# Side-chain replacements in a minibinder against a Pseudonocardia anti-sigma factor antagonist

A phenylalanine in a loop marked the modelled binding site on the target, an anti-sigma factor antagonist from Pseudonocardia. The site also included an aspartate and a helical patch of arginines and nonpolar residues.

Target sequence: MKPAGDELRPDGCEPTAGYPRQEQLIDVRRIDRPDAVVVAVSGAVDILTAPRLRAAVAVALERPDGRPVLVDLTDVKFFGSPGLNVLAESAEQASAKPGFQPLRVVVDSNRPVLRPIELTGYDAILALYHDIEDAVSGKSFN

Starting binder, 92 residues: SIKIIRKLILKTIKENIKEVIEMDADELRELFEEAVKEELEEEGLELEVGRVENYVPIQLISKKGVIGLAPVILEPEKNSFNIIFLDDEEEQ

Computed backbone of the complex, before any changes:
Amino acid sequence: MKPAGDELRPDGCEPTAGYPRQEQLIDVRRIDRPDAVVVAVSGAVDILTAPRLRAAVAVALERPDGRPVLVDLTDVKFFGSPGLNVLAESAEQASAKPGFQPLRVVVDSNRPVLRPIELTGYDAILALYHDIEDAVSGKSFN
Amino acid sequence: SIKIIRKLILKTIKENIKEVIEMDADELRELFEEAVKEELEEEGLELEVGRVENYVPIQLISKKGVIGLAPVILEPEKNSFNIIFLDDEEEQ
């Protein structure tokens, strides 16, 4: 008989058996460049993982040190509606800040991300870039 | 309907479980699209399928929004799968 009550603690909870752990599904890193703060993402962005993306972008937007904030989605394998919501919310947060710098989204031609963005019309409200260099120089492709 | 699309995808996985376990995201998307082609056309939907290890997230996309389906967790050791229940799917 397996004990039911001891596998998880409230703080630093481990995933339950049968659920993949978040770090197996997504990687989110902050990369500080002289010319940008990059939030680099790989893996799947969906209902289980979007909170990690939201938190990382929020931190980047609070402390950009005069630099644009770039969200690099070129290595993302799946991009669900929670990810779209994070991008839209983050873009609004960036536009509301004194000294206005729009959020910049690096997606290249990464179909798992670009296709949902295009089909829902989010490409009309997000600044999209092929690579980090274009994003730093403000050369959007939409 | 969305319920029919979900049912057909799960049936397709069950009937083809050994092949599905070996497929990448593009192969899975093609398999599922063929199974639900008529339903996608009738509803004006596109299907997106990902894969990270044994985690297979699935969604339907329209100009009105994105509908997440229950993600599938493949269990290669058992030649089976489970689904993760997501509240938002039941309201679509």

All structures and outcomes described here were computed by structure prediction, and none was measured experimentally.

The starting binder met the target through its strands. Binder P57 and Q59 lay against the phenylalanine, target F78, while binder Y55 hydrogen-bonded to target D46. At the helical patch, binder E46 formed a salt bridge with target R115, and binder I61 covered target P116 and L119. Each variant was made from the best design so far and compared with it.

1. Q59T replaced a glutamine in the binder's second strand that rested on target F78 and hydrogen-bonded to the backbone of target F79. It was predicted to destabilize the complex severely and was discarded. No reliable binding arrangement emerged. Threonine, shorter and branched, probably could not reach the target backbone.

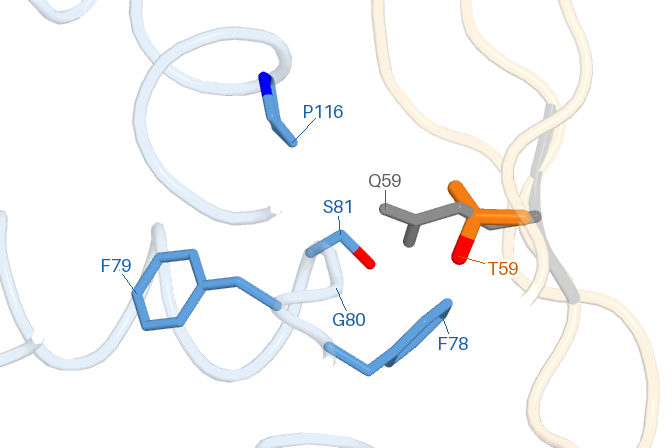
Binder Q59T near target F78, F79 and G80, with the old side chain in gray, the new one in orange and target residues in blue. Throughout, dashed lines are the polar contacts of just the one model drawn; some don't hold up in repeat predictions, and the text doesn't count them.

2. P57K replaced a second-strand proline that touched target F78. The result was a predicted gain, and the variant became the best design so far. Lysine kept the F78 contact and added a salt bridge to target D46, although binder Y55 lost some packing. Its long hydrocarbon stem and positive tip likely suited a spot where an aromatic ring adjoined an acid.

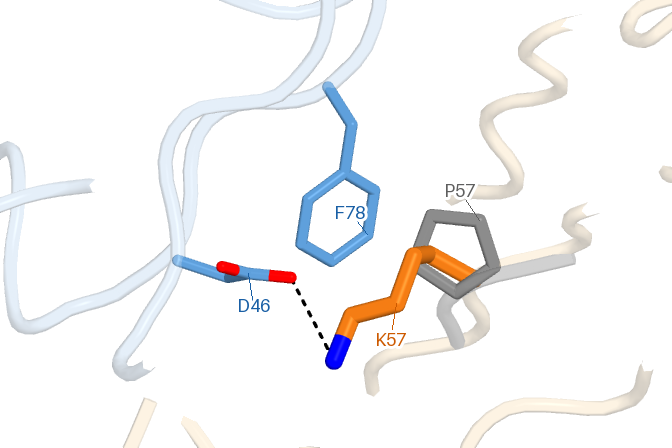
Binder P57K with target D46 and F78.

3. E48F replaced a first-strand glutamate that lay against target R111 and R115 and formed a salt bridge with R111. A large predicted loss ruled it out. The binder could no longer be placed with confidence, plausibly because a bulky, neutral ring could not balance the arginines' charge.

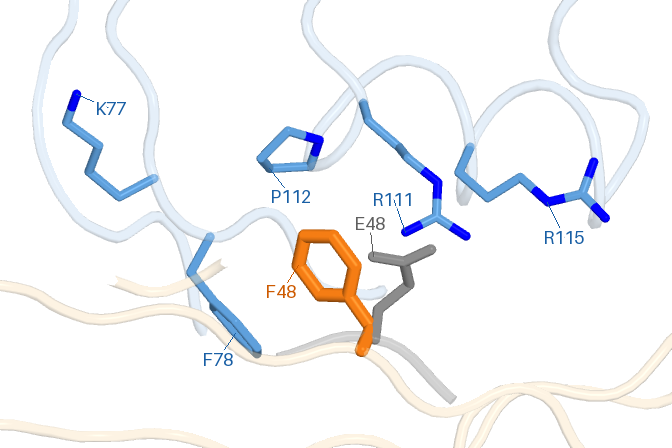
Binder E48F with target F78, R111 and R115.

4. I73N altered a third-strand isoleucine that only grazed target G18 and P20. Predicted stability was essentially unchanged, and isoleucine was retained. Asparagine made no lasting target contact, suggesting that the original one had contributed little.

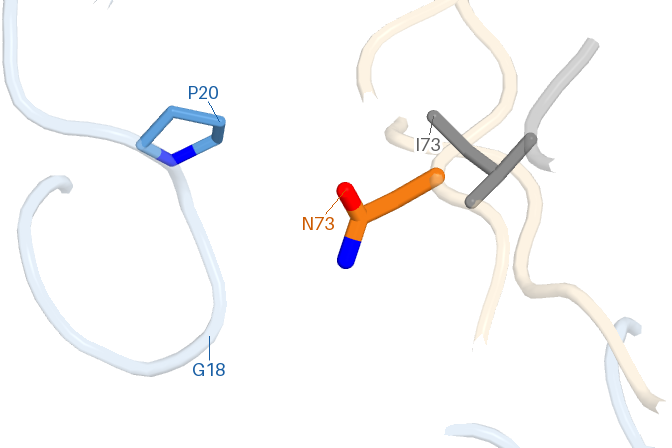
Binder I73N with target G18 and P20.

5. V66I+E91D changed a third-strand valine that touched target S81 and a loop glutamate with no consistent target partner. The pair was predicted to stabilize the complex, and both replacements were carried forward. The binder shifted, its I66 reaching target T120 as well as S81, and its F85 meeting target E7. Binder D91 stayed unengaged. Fuller packing by isoleucine was a plausible cause, but neither replacement was tested alone.

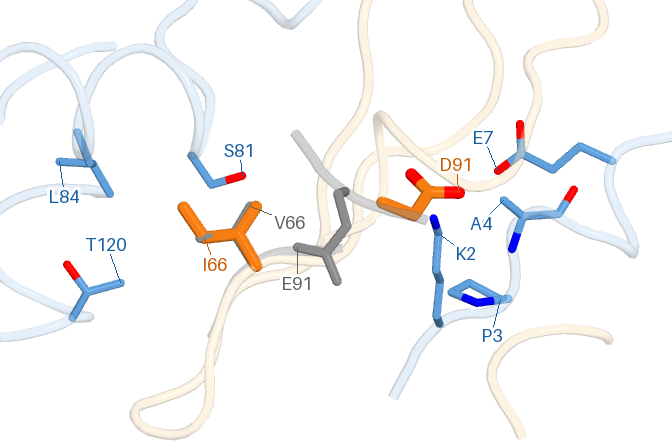
Binder V66I+E91D with target E7, S81, L84 and T120, the earlier binder superimposed on the new pose.

6. I83L exchanged a fourth-strand isoleucine, in marginal contact with target P10, for its isomer. The prediction was about level, so the variant was not adopted. Leucine found no regular partner, and the position appeared to be peripheral.

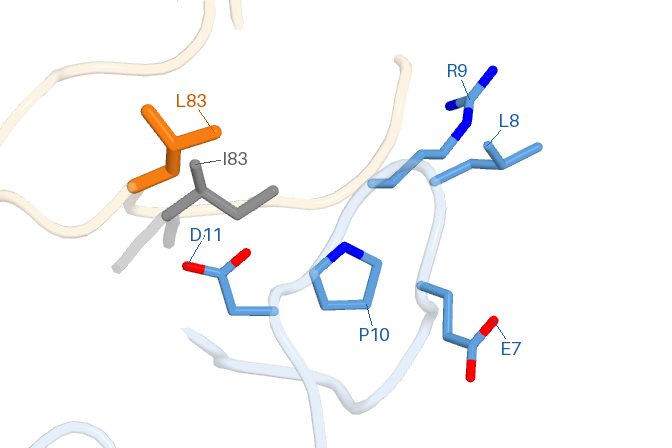
Binder I83L with target R9, P10 and D11.

7. G50S added a side chain to a first-strand glycine that brushed target K77 and F78. The predicted loss was large, and glycine stayed. The model gave no dependable placement of the binder. Serine may have crowded the target loop or disfavored a backbone shape open to glycine.

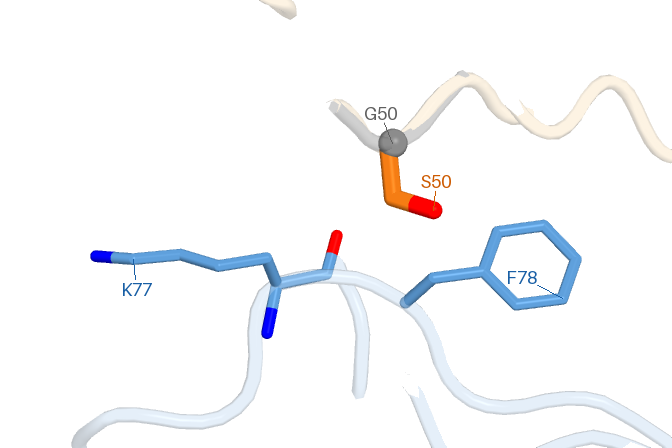
Binder G50S with target K77 and F78, the variant superimposed on the earlier design's pose.

8. Q59Y put an aromatic ring in place of the binder glutamine that contacted target F78 and the F79 backbone. It was predicted to destabilize the complex strongly and was rejected. Tyrosine lay along target F78, F79 and G80, but the hydrogen bond disappeared, and in the shifted complex binder K57 lost its salt bridge to target D46. Together with Q59T, this suggested a need for glutamine's particular reach and amide group.

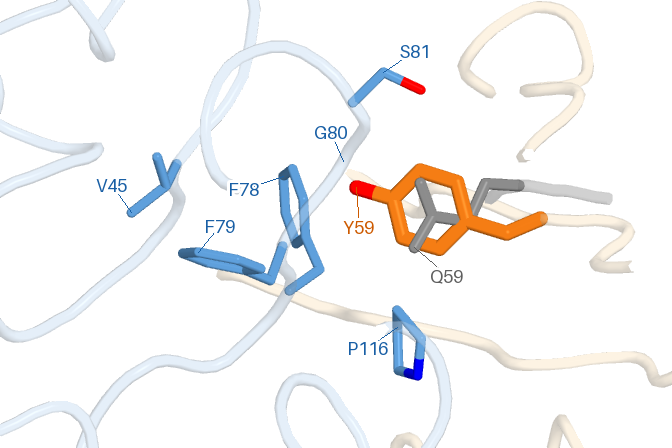
Binder Q59Y with target F78, F79 and G80.

9. R6Y replaced an arginine in the binder's first helix that had no persistent target contact. Neither gain nor loss was predicted, and the best design so far stood. The binder moved, but tyrosine also remained off the interface, which probably explained the neutral result.

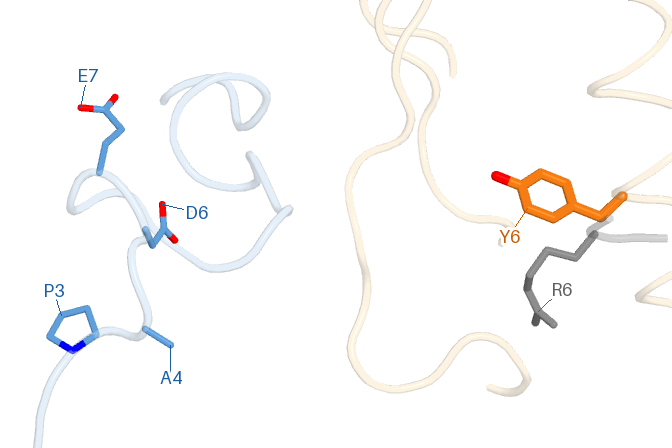
Binder R6Y with target P3, A4, D6 and E7.

10. E48F+A70F placed phenylalanines at the binder glutamate beside target R111 and R115 and at a third-strand alanine without a regular target contact. The variant was dropped after a large predicted loss. Its position on the target was uncertain. Because E48F alone had behaved similarly, removing the acid may have been sufficient, and the effect of A70F remained unknown.

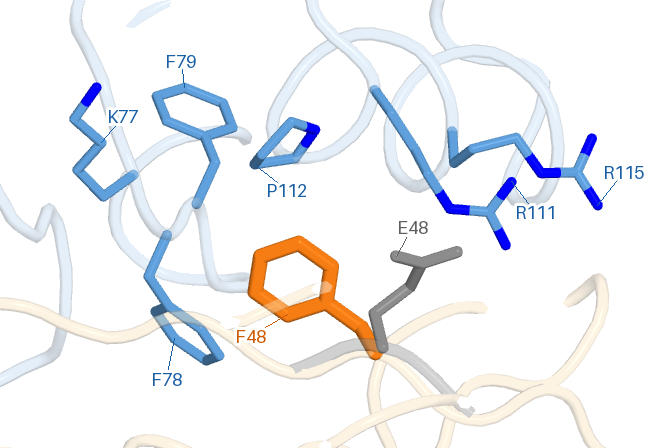
Binder E48F with target F78, R111 and R115, the variant overlaid on the earlier design's pose.

11. V52S+E75R changed a first-strand valine seated against target G43 and K77 and a third-strand glutamate with no sustained target contact. Together they were predicted to destabilize the complex greatly, and neither was kept. Serine only skimmed target Q24 and L25, arginine found no partner, and the displaced binder lost contacts made by its Y55, I73 and F85. Loss of valine's nonpolar packing was a likely cause, although the charge reversal could not be excluded.

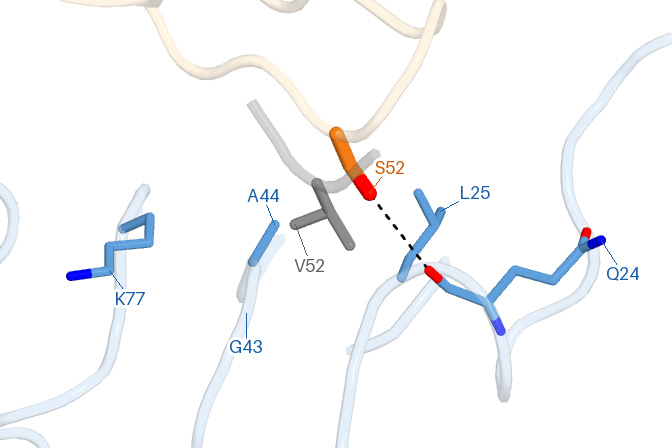
Binder V52S with target Q24, L25, G43 and K77.

12. K57P restored the starting proline in place of the lysine that engaged target D46 and F78. A predicted loss followed, so lysine was retained. Proline still touched F78 but could not pair with D46, and the shifted binder also lost the salt bridge from its E48 to target R111. This supported a role for lysine's charge.

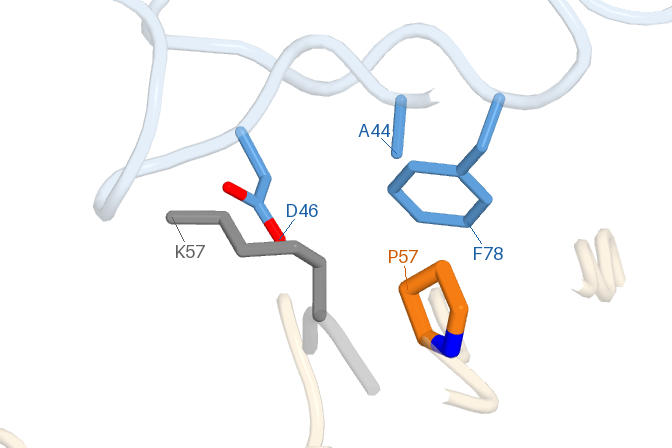
Binder K57P with target A44, D46 and F78.

13. I61H replaced the second-strand isoleucine covering target P116 and L119. It produced a large predicted loss and was set aside. Histidine touched both residues and target R115, but the binder moved, and its R29, E46 and E48 each lost packing against the helical patch. A flat, polar ring probably fitted this nonpolar spot less well than isoleucine.

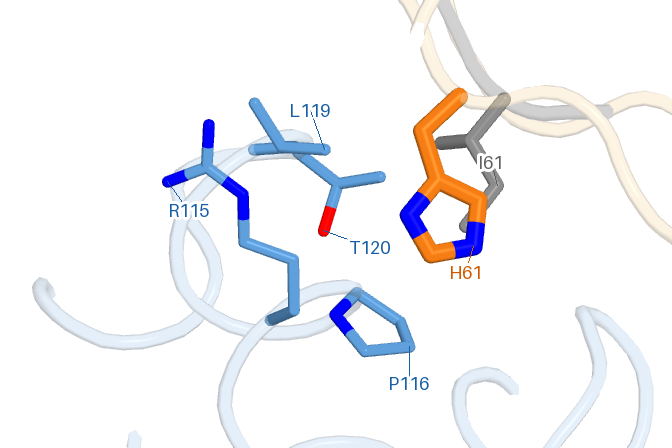
Binder I61H with target R115, P116, L119 and T120.

14. P71Q replaced a third-strand proline that made no consistent target contact. The variant was predicted to stabilize the complex and became the best design so far. Glutamine itself only grazed target Q22, but the interface rearranged. Binder Y55 traded its hydrogen bond to target D46 for one to the target P20 backbone and settled against Q22, while binder I66 exchanged target T120 for G80. The benefit may have been indirect, since proline restricts a strand's shape and lacks a backbone hydrogen-bond donor.

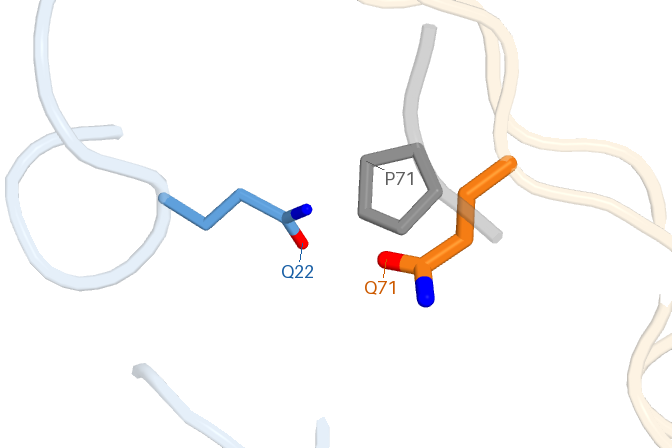
Binder P71Q with target Q22.

15. K57P was applied to this updated design, in which lysine still contacted target D46 and F78. It was again predicted to destabilize the complex and was not kept. Proline retained only F78, and binder Y55 returned from the target P20 backbone to its earlier hydrogen bond with D46. The salt bridge appeared to matter in both arrangements.

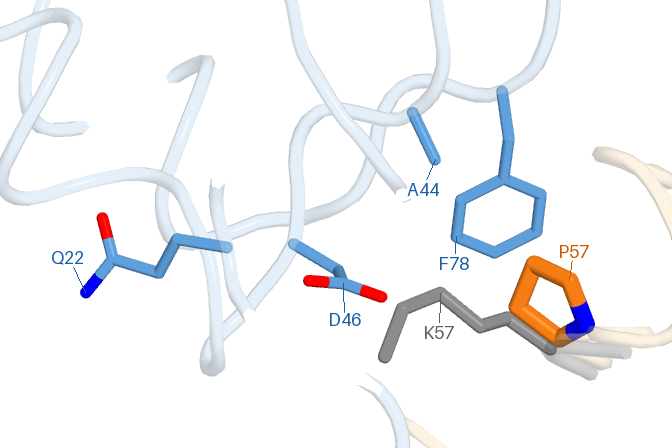
Binder K57P with target Q22, A44, D46 and F78.

16. K57Q substituted a neutral amide for the same lysine, which lay on target F78 and paired with target D46. The predicted loss was large, and lysine stayed. Glutamine kept the F78 contact and hydrogen-bonded to D46, but the binder shifted and its E48, V52 and Y55 lost contacts. A hydrogen bond apparently could not stand in for the charge pair. The contacts did not clearly explain why glutamine fared worse than proline.

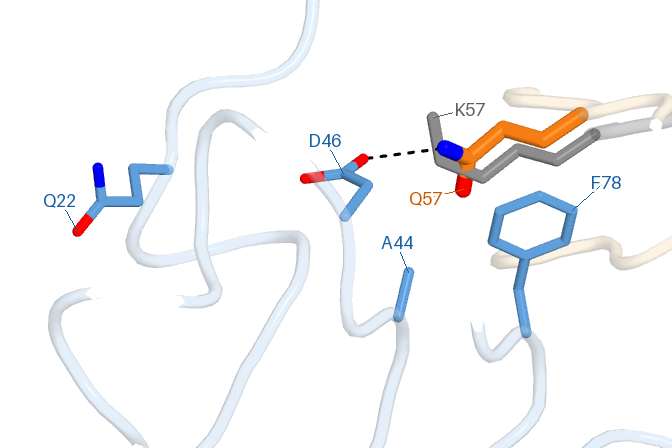
Binder K57Q with target Q22, A44, D46 and F78.

The best design overall was variant 14, which carried P57K+V66I+P71Q+E91D. It showed a large predicted gain over the start, and its interface was modelled with confidence.

Final sequence: SIKIIRKLILKTIKENIKEVIEMDADELRELFEEAVKEELEEEGLELEVGRVENYVKIQLISKKGIIGLAQVILEPEKNSFNIIFLDDEEDQ

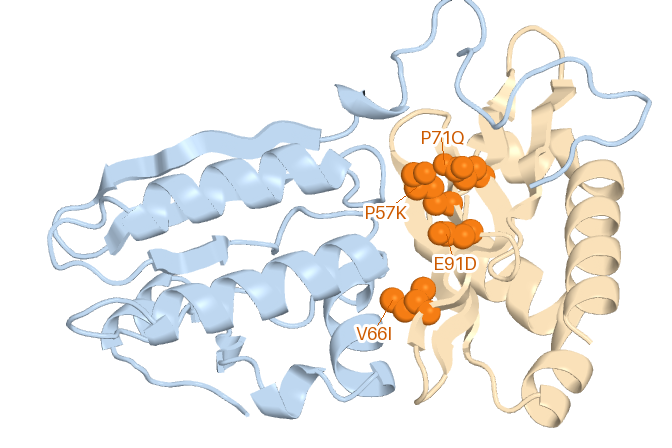
The final complex, with the target in pale blue, the binder in pale orange and side chains that differ from the start as orange spheres.

The predictions favored a binder whose strands met target F78 with side chains that also made specific polar bonds. These were lysine at binder position 57, paired with target D46, and glutamine at 59, bonded to the target F79 backbone. At the helical patch, they favored glutamate at binder position 48 against target R111 and R115, and isoleucine at 61 over target P116 and L119. Glycine was preferred to serine at binder position 50, and glutamine to proline at 71. Support for the nonpolar binder residues V52 and I66 came only from paired replacements, while binder E46 and Y55 contacted the target but were never varied.

The predictions disfavored removing the charge at binder position 48 or 57, shortening or enlarging the side chain at 59, and placing a polar ring at 61. The replacements tried at binder positions 6, 73 and 83 made little difference. Touching more target residues, as binder Y59 and H61 did, brought no predicted benefit when established bonds or packing were lost in exchange.